# Editing a nanobody against a DUF4258 protein

The target is a DUF4258 domain-containing protein from Chloroflexota bacteria, and the sequence used here may be just one domain of it. Its binding site spans several β-strands, adjoining loops and the end of a helix, mixing hydrophobic side chains with charged ones, mostly acidic.

Target sequence: MTWEEIKLQVSNEAKQLLEERHILEDEVRQVIHHAETEGEKLYLPDENRYLAKLGIGKATFYVEYSIEDGNYIVRSAYAHKAEIKG

Starting nanobody: QVQLQESGGGLVQAGGSLRLSCAASGTISNYDAMGWYRQAPGKEREFVATIMREGYIRYADSVKGRFTISRDNAKNTVYLQMNSLKPEDTAVYYCAVIPTVRGGRTENEVYWGQGTQVTVSS

The predicted pose of the binder on its target:
């Protein structure tokens, strides 16, 4: 499975969050794909969601997601540029 | 193996402040998160705050603006500054270290502290 094949479910609220934070759905797919293929993710207790991160270009992207019926439900995302402090 | 030692709980009047500390022994990787969860009598454990090594921070809605999480990576220690405390914040507060897991893992992958009681009287 390639990262392009990751099936996202993105609510209107999540789309707005991605737009406000300048995060592309393809960046979310890459983070989730890396997490699922490399097994590098956190399971957040009592929230039934995963947290994963991946460096893409000069930023580190964080994605919170759930899995339902082969779909990846985007709960939140954040991007941190390497040169931003604090 | 990670062992957690919590401190800083106690009794405080509403509107007061407490600062919780939790020192982790053992190896904490760059991917691991540290944080705080709480459990009030008769309720299920709930998320309070987590922080990743590079500073990605999450708060529960009920504590945003009142609680501040921070960590000292050199000491493997996480802190929770709790301001404007309310009786509803009364709970046992548990430190947590959330390690990397492989898909489908549950809370048995989490290292938990023994808990510290916080009691907020009105």
């Amino acid at each position: 499975m390639t990262w392009e094949e990751i099936k996202l479910q993105v609510s209107n609220e999540a789309k707005q969050l991605l737009e406000e934070r300048h995060i592309l759905e393809d960046e979310v797919r890459q983070v989730i794909h890396h997490a699922e293929t490399e097994g590098e993710k956190l399971y957040l207790p009592d929230e039934n969601r995963y947290l994963a991160k991946l460096g893409i270009g000069k930023a580190t992207f964080y994605v919170e997601y759930s899995i339902e019926d082969g779909n990846y439900i985007v709960r939140s995302a954040y991007a941190h540029k390497a040169e931003i402090k604090g | 193996q990670v062992q957690l030692q919590e401190s800083g709980g106690g009794l405080v009047q509403a509107g007061g402040s407490l600062r919780l500390s939790c020192a982790a022994s053992g190896t904490i990787s760059n991917y691991d998160a540290m944080g705080w969860y709480r459990q009030a009598p008769g309720k299920e454990r709930e998320f309070v705050a987590t922080i990743m090594r590079e500073g990605y921070i999450r708060y529960a809605d009920s504590v945003k603006g009142r609680f501040t999480i921070s960590r000292d990576n050199a000491k493997n220690t996480v802190y929770l500054q709790m301001n404007s405390l309310k009786p509803e914040d009364t709970a046992v507060y548990y430190c947590a270290v959330i390690p990397t897991v492989r898909g489908g893992r549950t809370e048995n992958e989490v290292y938990w502290g023994q808990g510290t009681q916080v009691t907020v009287s009105s």

All structures and binding outcomes here are computer predictions, not measurements. Residues are numbered sequentially along each chain, without an antibody numbering scheme. Every edit is in the binder, and each mutant is built from and compared with the reference, the best design so far.

The starting nanobody is the first reference. Its CDR1 loop places Tyr31 against target Glu40 and Lys53, CDR2 covers target Leu51, Tyr62 and Tyr78, and CDR3 runs along target Glu40 to Pro45. Framework residues meet the target loop from Pro45 to Glu47.

## Tyrosine 31 to leucine, threonine 100 to alanine

In our computational screen, this pair is predicted to weaken binding greatly. Binder Tyr31 hydrogen-bonds to the backbone of target Glu40 and Lys53 and also rests against Lys41, Leu42 and Ala52. Leucine, with neither ring nor hydroxyl, keeps only packing with Glu40 and Lys53. Binder Ala100 also gives up threonine's contact with target Glu40, so either edit could contribute.

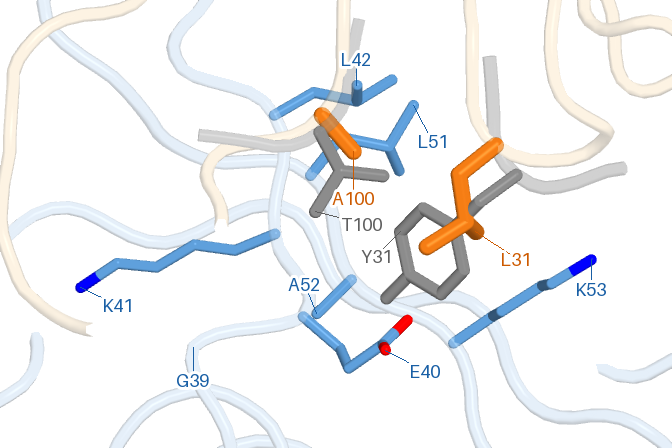
Tyrosine 31 to leucine and threonine 100 to alanine (old side chains gray, new orange) near target Glu40, Leu42 and Lys53 (blue). Here and below, any dashes link polar atoms that lie close in one sampled model; a bond that most other predictions lack is treated as absent in the text.

## Methionine 52 to tryptophan, valine 101 to tryptophan

When both tryptophans are introduced, the modelled complex is much weaker. The nanobody shifts, and its residue 101 loses a backbone-to-backbone hydrogen bond with target Lys41. Trp101 now covers the patch used by binder Tyr31, which loses contact with target Glu40 and Lys41. The large rings probably crowd the original arrangement.

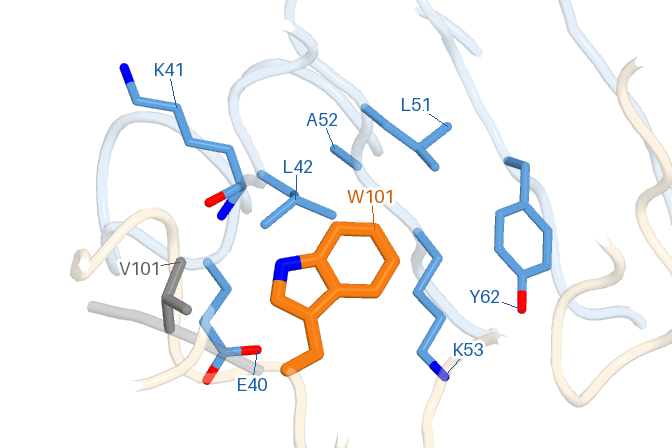
Valine 101 to tryptophan near target Lys41, Leu42 and Lys53, with the old binder overlaid on the new pose.

## Arginine 58 to tyrosine, isoleucine 98 to valine, arginine 105 to phenylalanine

After these edits, the binder is expected to hold the target far more loosely than the reference does. In the reference, Arg58 forms salt bridges with target Glu47 and Glu64, Ile98 touches target Pro45, and Arg105 grazes target Tyr50. The mutant cannot be placed reliably, so lost charge pairing is only a plausible cause.

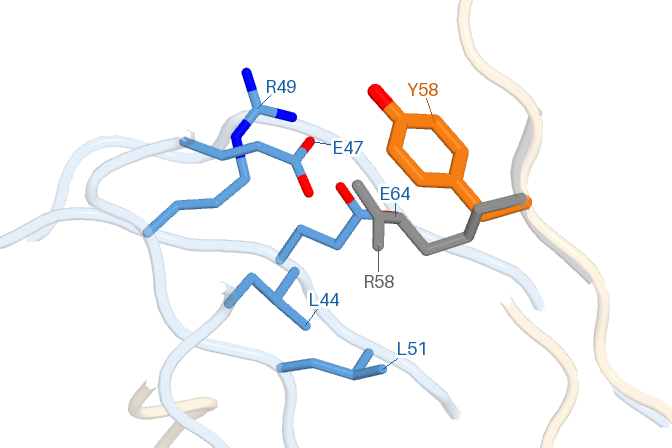
Arginine 58 to tyrosine, overlaid on the reference pose near target Glu47 and Glu64.

## Tyrosine 31 to leucine, methionine 52 to leucine, valine 101 to isoleucine

Grafting these edits onto the reference loosens its predicted grip. The pose moves, and binder Leu31 finds no stable partner. Leu52 trades target Lys53 for Leu42, while Ile101 keeps its backbone bond but loses packing with target Leu42 and Tyr43. The missing tyrosine contacts may matter most.

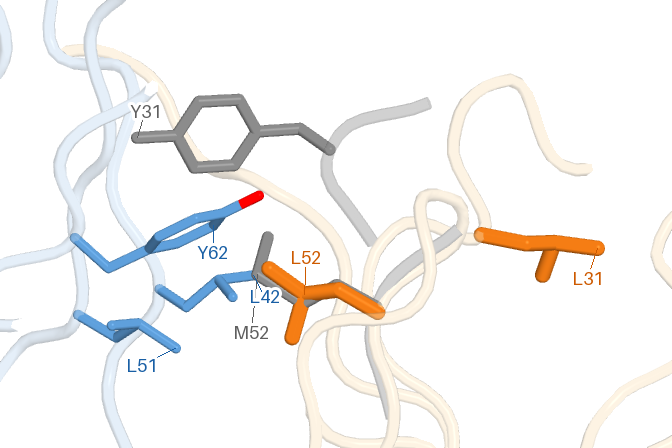
Tyrosine 31 to leucine and methionine 52 to leucine with target Leu42, Leu51 and Tyr62, in the new pose.

## Tyrosine 31 to phenylalanine, valine 110 to threonine

As for this pair, the binder ends up binding far worse in the prediction, with no dependable pose. Phenylalanine lacks tyrosine's hydrogen-bonding hydroxyl, while threonine adds a polar group where valine lies against target Pro45. Either small change could be costly.

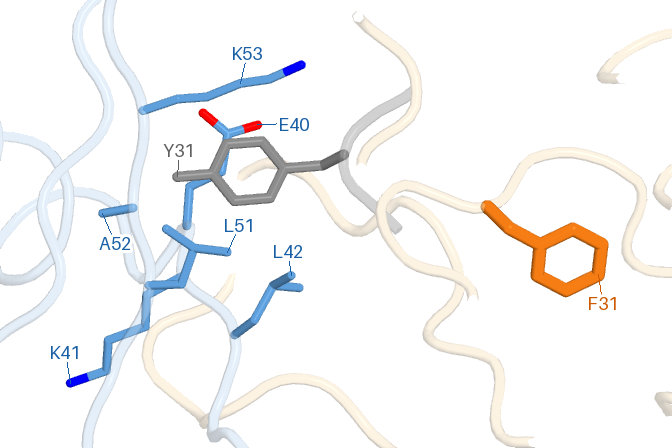
Tyrosine 31 to phenylalanine, overlaid on the reference pose near target Glu40 and Lys53.

## Glutamate 54 to tryptophan, arginine 58 to phenylalanine, glutamate 107 to leucine

The computed verdict on this mutant is strongly detrimental, and its placement is uncertain. Aromatic rings cannot replace the salt bridges from binder Glu54 to target Lys53, or from binder Arg58 to the target glutamates. Binder Glu107 only brushes target Tyr43, making its replacement a less likely cause.

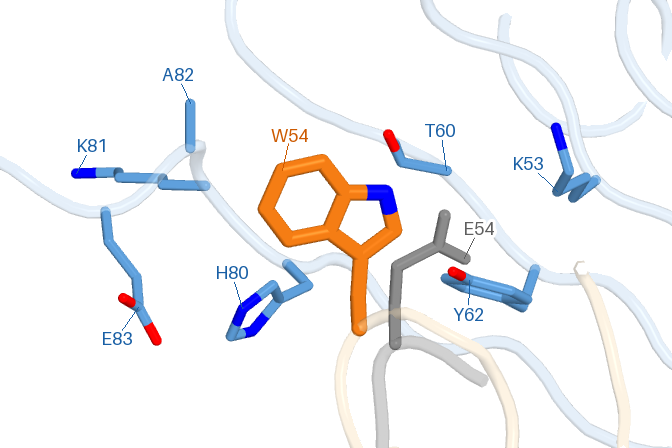
Glutamate 54 to tryptophan near target Lys53, Tyr62 and His80.

## Glutamate 54 to aspartate, arginine 58 to isoleucine, glycine 103 to glutamate

Our screen predicts that these edits weaken binding sharply. No trustworthy pose emerges. Aspartate keeps its charge but has less reach toward target Lys53, and the other edits make the binder more negative, which probably suits this acidic site poorly.

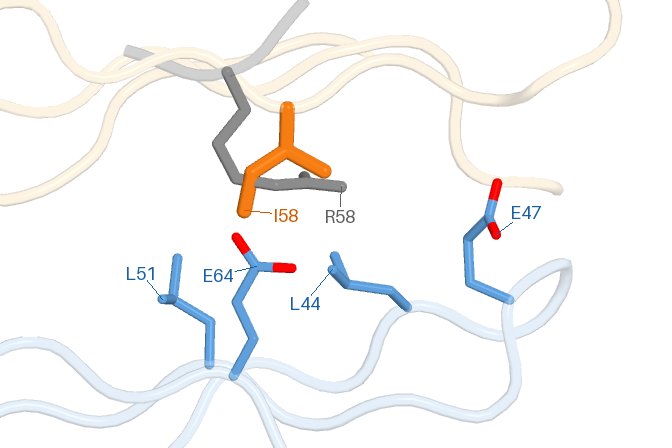
Arginine 58 to isoleucine near target Leu44, Glu47 and Glu64.

## Arginine 58 to asparagine, arginine 105 to tyrosine

With these edits introduced, the predicted complex is far weaker and its geometry unresolved. Asparagine is polar but short and neutral, so it cannot form arginine's salt bridges with target Glu47 and Glu64. Polarity alone may be insufficient, although binder position 105 loses a charge too.

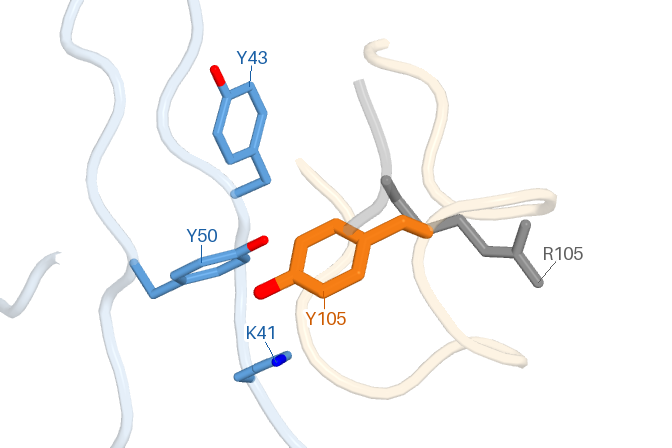
Arginine 105 to tyrosine, overlaid on the reference pose near target Tyr43 and Tyr50.

## Arginine 102 to asparagine, glycine 103 to aspartate

After this pair, the modelled binder holds on much more loosely than the reference does and has no reliable pose. Neither original residue touches the target consistently, so contacts do not explain the result. Charge repulsion or an altered CDR3 shape might.

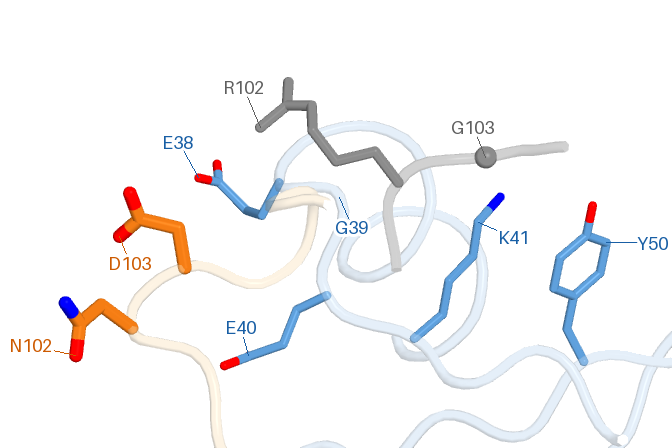
Arginine 102 to asparagine and glycine 103 to aspartate, overlaid on the reference pose near target Glu38 and Glu40.

## Tyrosine 31 to phenylalanine, proline 99 to serine, glycine 104 to leucine

Adding these edits to the reference loosens its computed grip. Binder Phe31 keeps the ring's packing but loses the hydrogen bonds to the target backbone, which suggests that the hydroxyl matters. Binder positions 99 and 104 make little or no contact, though replacing proline and glycine could reshape their loop.

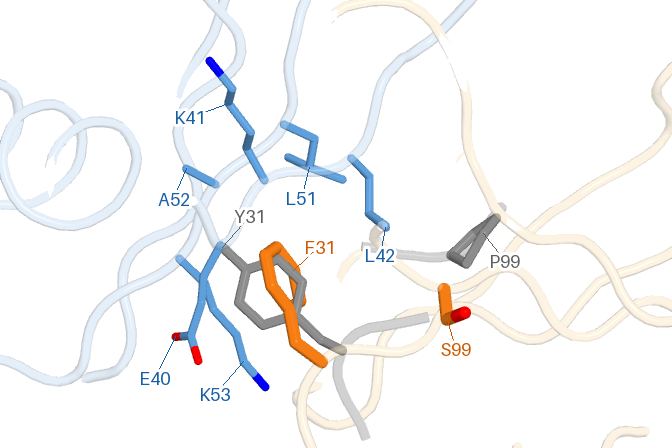
Tyrosine 31 to phenylalanine and proline 99 to serine near target Glu40, Leu42 and Lys53.

## Tyrosine 56 to isoleucine, proline 99 to isoleucine

With these isoleucines, the binder is predicted to end up binding far worse, and its position is unclear. Binder Tyr56 lies against target Leu51, Tyr62 and Tyr78 and hydrogen-bonds to Glu64. A smaller, branched side chain probably covers that patch poorly, and losing proline may relax CDR3.

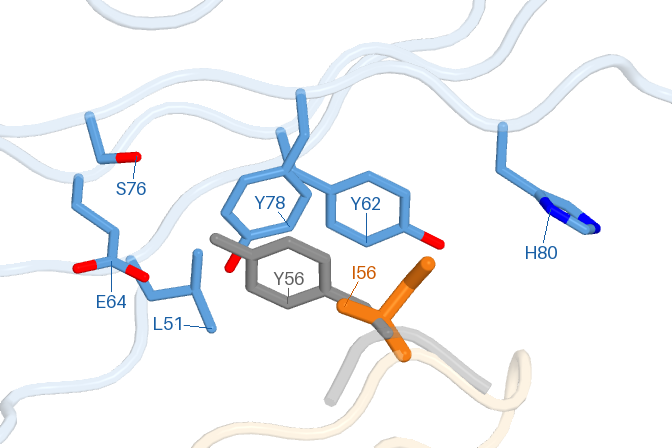
Tyrosine 56 to isoleucine near target Leu51, Tyr62 and Tyr78.

## Arginine 58 to glutamine, glycine 104 to lysine

The predicted verdict here is severely detrimental, with no credible pose. Lysine preserves the binder's net charge, but at a position without a regular target partner. This suggests that the positive charge is needed specifically beside target Glu47 and Glu64.

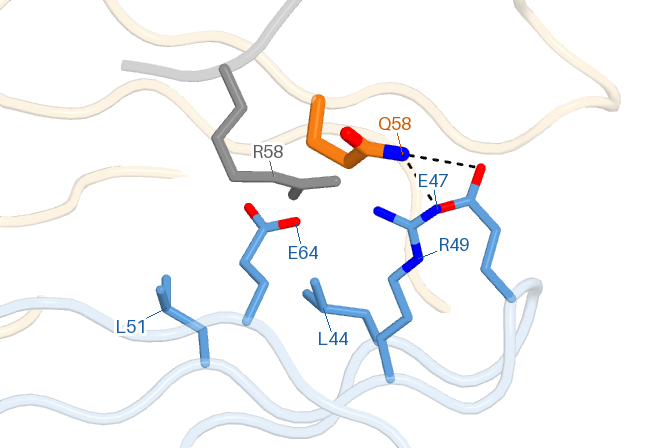
Arginine 58 to glutamine near target Glu47, Arg49 and Glu64.

## Tyrosine 31 to phenylalanine, glutamate 107 to glycine

In our screen, this pair is predicted to weaken binding greatly. Binder Phe31 makes no lasting contact, while position 107 still only skims target Tyr43. Binder Met52 also parts from target Lys53, and Val101 from target Tyr43. The tyrosine hydroxyl may help keep the ring seated.

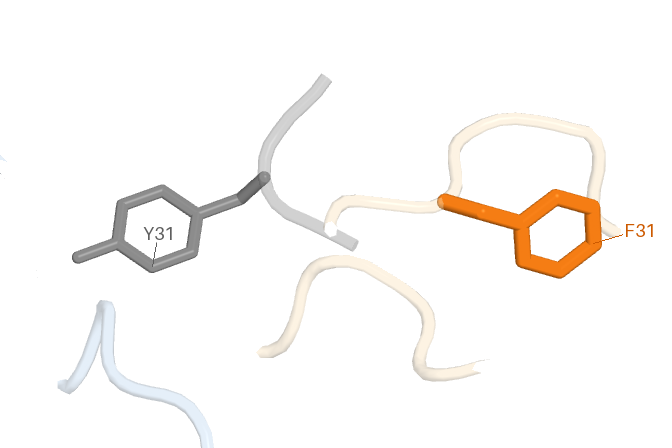
Tyrosine 31 to phenylalanine in the new pose, with no target residue near enough to draw.

## Tyrosine 56 to phenylalanine, glycine 103 to arginine

When these edits are introduced, the modelled complex is tighter, and this mutant becomes the reference. Binder Phe56 gives up the hydrogen bond to target Glu64 but stays against Leu51, Tyr62 and Tyr78, so the ring appears to be the useful part. Binder Arg58 gains packing with target Glu64, and Arg103 hydrogen-bonds to the backbone of target Thr37, near the helix's acidic end. Either edit, or both, could supply the gain.

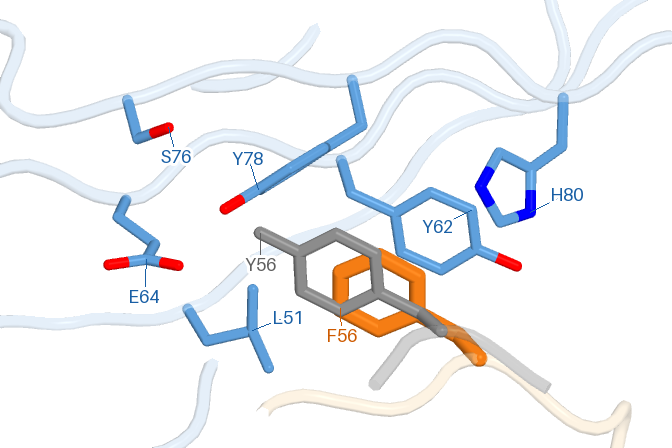
Tyrosine 56 to phenylalanine near target Leu51, Tyr62, Glu64 and Tyr78.

## Glutamate 54 to tyrosine, isoleucine 98 to aspartate, arginine 103 to phenylalanine

After these edits, the binder's expected hold is far looser than the new reference's, and no clear pose is found. The edits remove the side chains that form a salt bridge with target Lys53 and a hydrogen bond with target Thr37. They also put a charge where isoleucine meets target Pro45. Each could plausibly hurt.

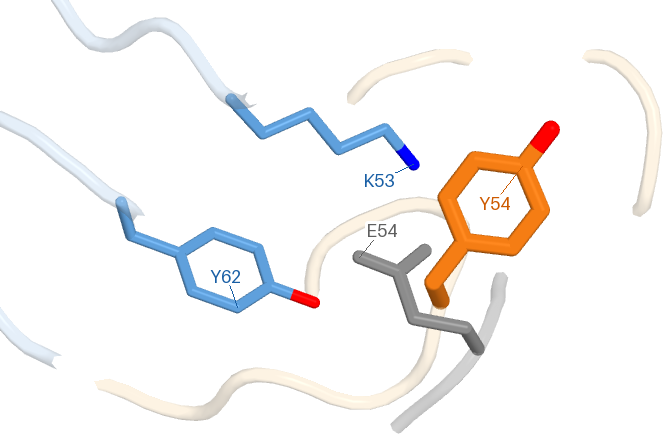
Glutamate 54 to tyrosine, overlaid on the reference pose near target Lys53 and Tyr62.

## Tyrosine 31 to phenylalanine, valine 101 to isoleucine

Grafting this pair onto the reference loosens its predicted grip. Binder Phe31 loses tyrosine's contacts with target Glu40 and Lys53. Ile101 keeps the backbone bond to target Lys41 and exchanges target Leu42 for Tyr50, so position 31 seems the likelier cause.

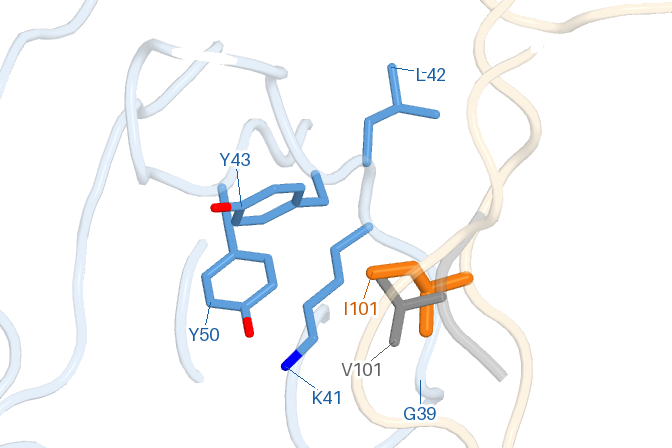
Valine 101 to isoleucine near target Lys41, Tyr43 and Tyr50.

## Isoleucine 98 to methionine, glutamate 107 to valine

As for this mutant, computed binding ends up far worse. In the current reference, Ile98 rests on target Pro45 and Glu107 on target Tyr43. Flexible methionine and short valine may fit less well, but without a reliable pose the cause remains open.

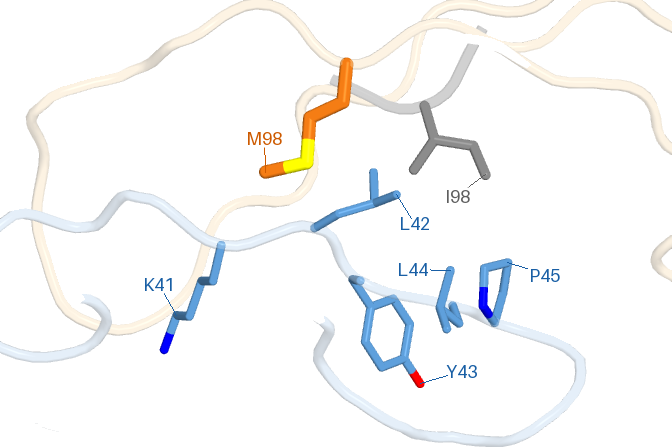
Isoleucine 98 to methionine near target Leu42, Tyr43 and Pro45.

## Tyrosine 31 to leucine, methionine 52 to leucine, glutamate 107 to glycine

The modelled verdict on this combination is detrimental. Binder Leu31 touches target Glu40 without hydrogen-bonding to it, Leu52 swaps target Lys53 for Leu51, and Gly107 hardly reaches target Tyr43. These losses probably add up.

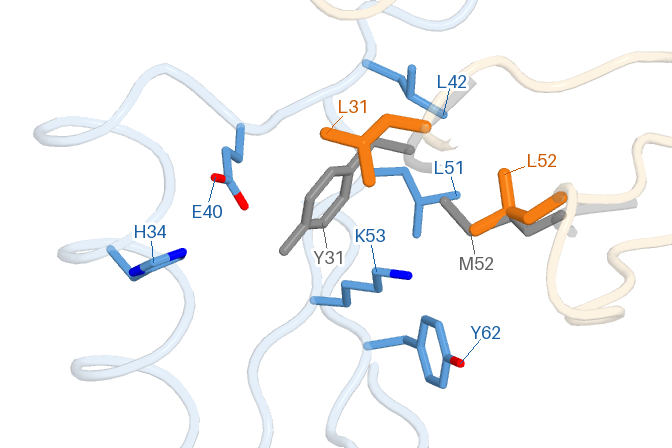
Tyrosine 31 to leucine and methionine 52 to leucine near target Glu40, Leu51, Lys53 and Tyr62.

## Threonine 100 to alanine, valine 101 to isoleucine, asparagine 108 to glutamate

Our screen predicts that these edits strengthen binding, and all are carried forward. Binder Ala100 settles against target Glu40, Ile101 retains the backbone bond to target Lys41 and packing with Tyr43, and position 108 still has no stable partner. Other contacts are lost, including that of binder Glu107 with target Tyr43, so the gain has no clear structural explanation. Ala100 and Ile101 appear earlier only alongside replacements of Tyr31, which further implicates that tyrosine in those losses.

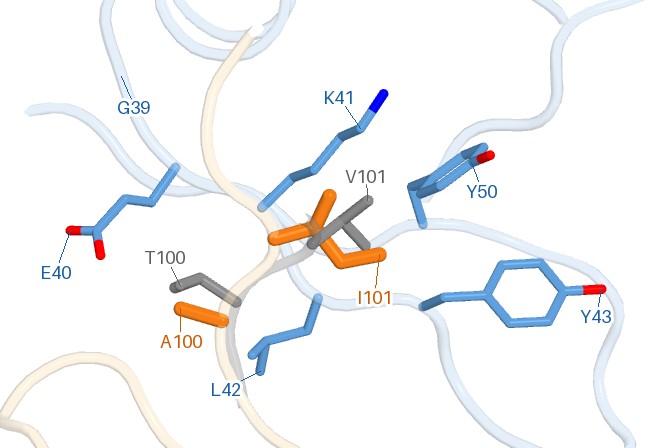
Valine 101 to isoleucine and threonine 100 to alanine near target Glu40, Lys41 and Tyr43.

## The resulting design

The best design overall combines tyrosine 56 to phenylalanine, threonine 100 to alanine, valine 101 to isoleucine, glycine 103 to arginine and asparagine 108 to glutamate. It is predicted to bind better than the starting nanobody, with moderate confidence in the modelled interface.

Final sequence: QVQLQESGGGLVQAGGSLRLSCAASGTISNYDAMGWYRQAPGKEREFVATIMREGFIRYADSVKGRFTISRDNAKNTVYLQMNSLKPEDTAVYYCAVIPAIRRGRTEEEVYWGQGTQVTVSS

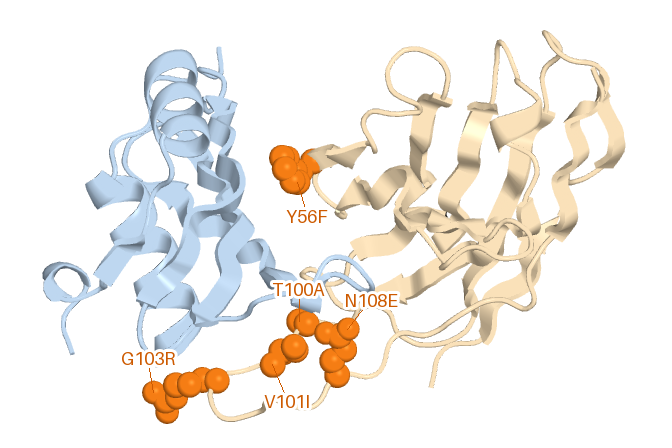
The whole final complex, with the target pale blue, the binder pale orange and changed side chains as orange spheres.

## What this target wants

Every mutant combines edits, so preferences at single positions are inferences. The predictions most consistently favor keeping binder Tyr31, whose ring and hydroxyl suit the target patch around Glu40 and Lys53, and binder Arg58, whose long, positive side chain reaches target Glu47 and Glu64.

In CDR2, they also favor an aromatic ring at 56 over target Leu51, Tyr62 and Tyr78, with methionine at 52 and glutamate at 54 beside target Lys53. In CDR3, they favor a small residue at 100, valine or isoleucine at 101 with its backbone bonded to target Lys41, and arginine at 103 near target Thr37. The favored design also keeps hydrophobic Tyr37, Ile98, Val110 and Trp112 around target Pro45.

The predictions disfavor removing the hydroxyl at binder position 31, neutralizing 58, putting tryptophans at 52 and 101, placing an acid at 103, or adding polar side chains at 98 and 110.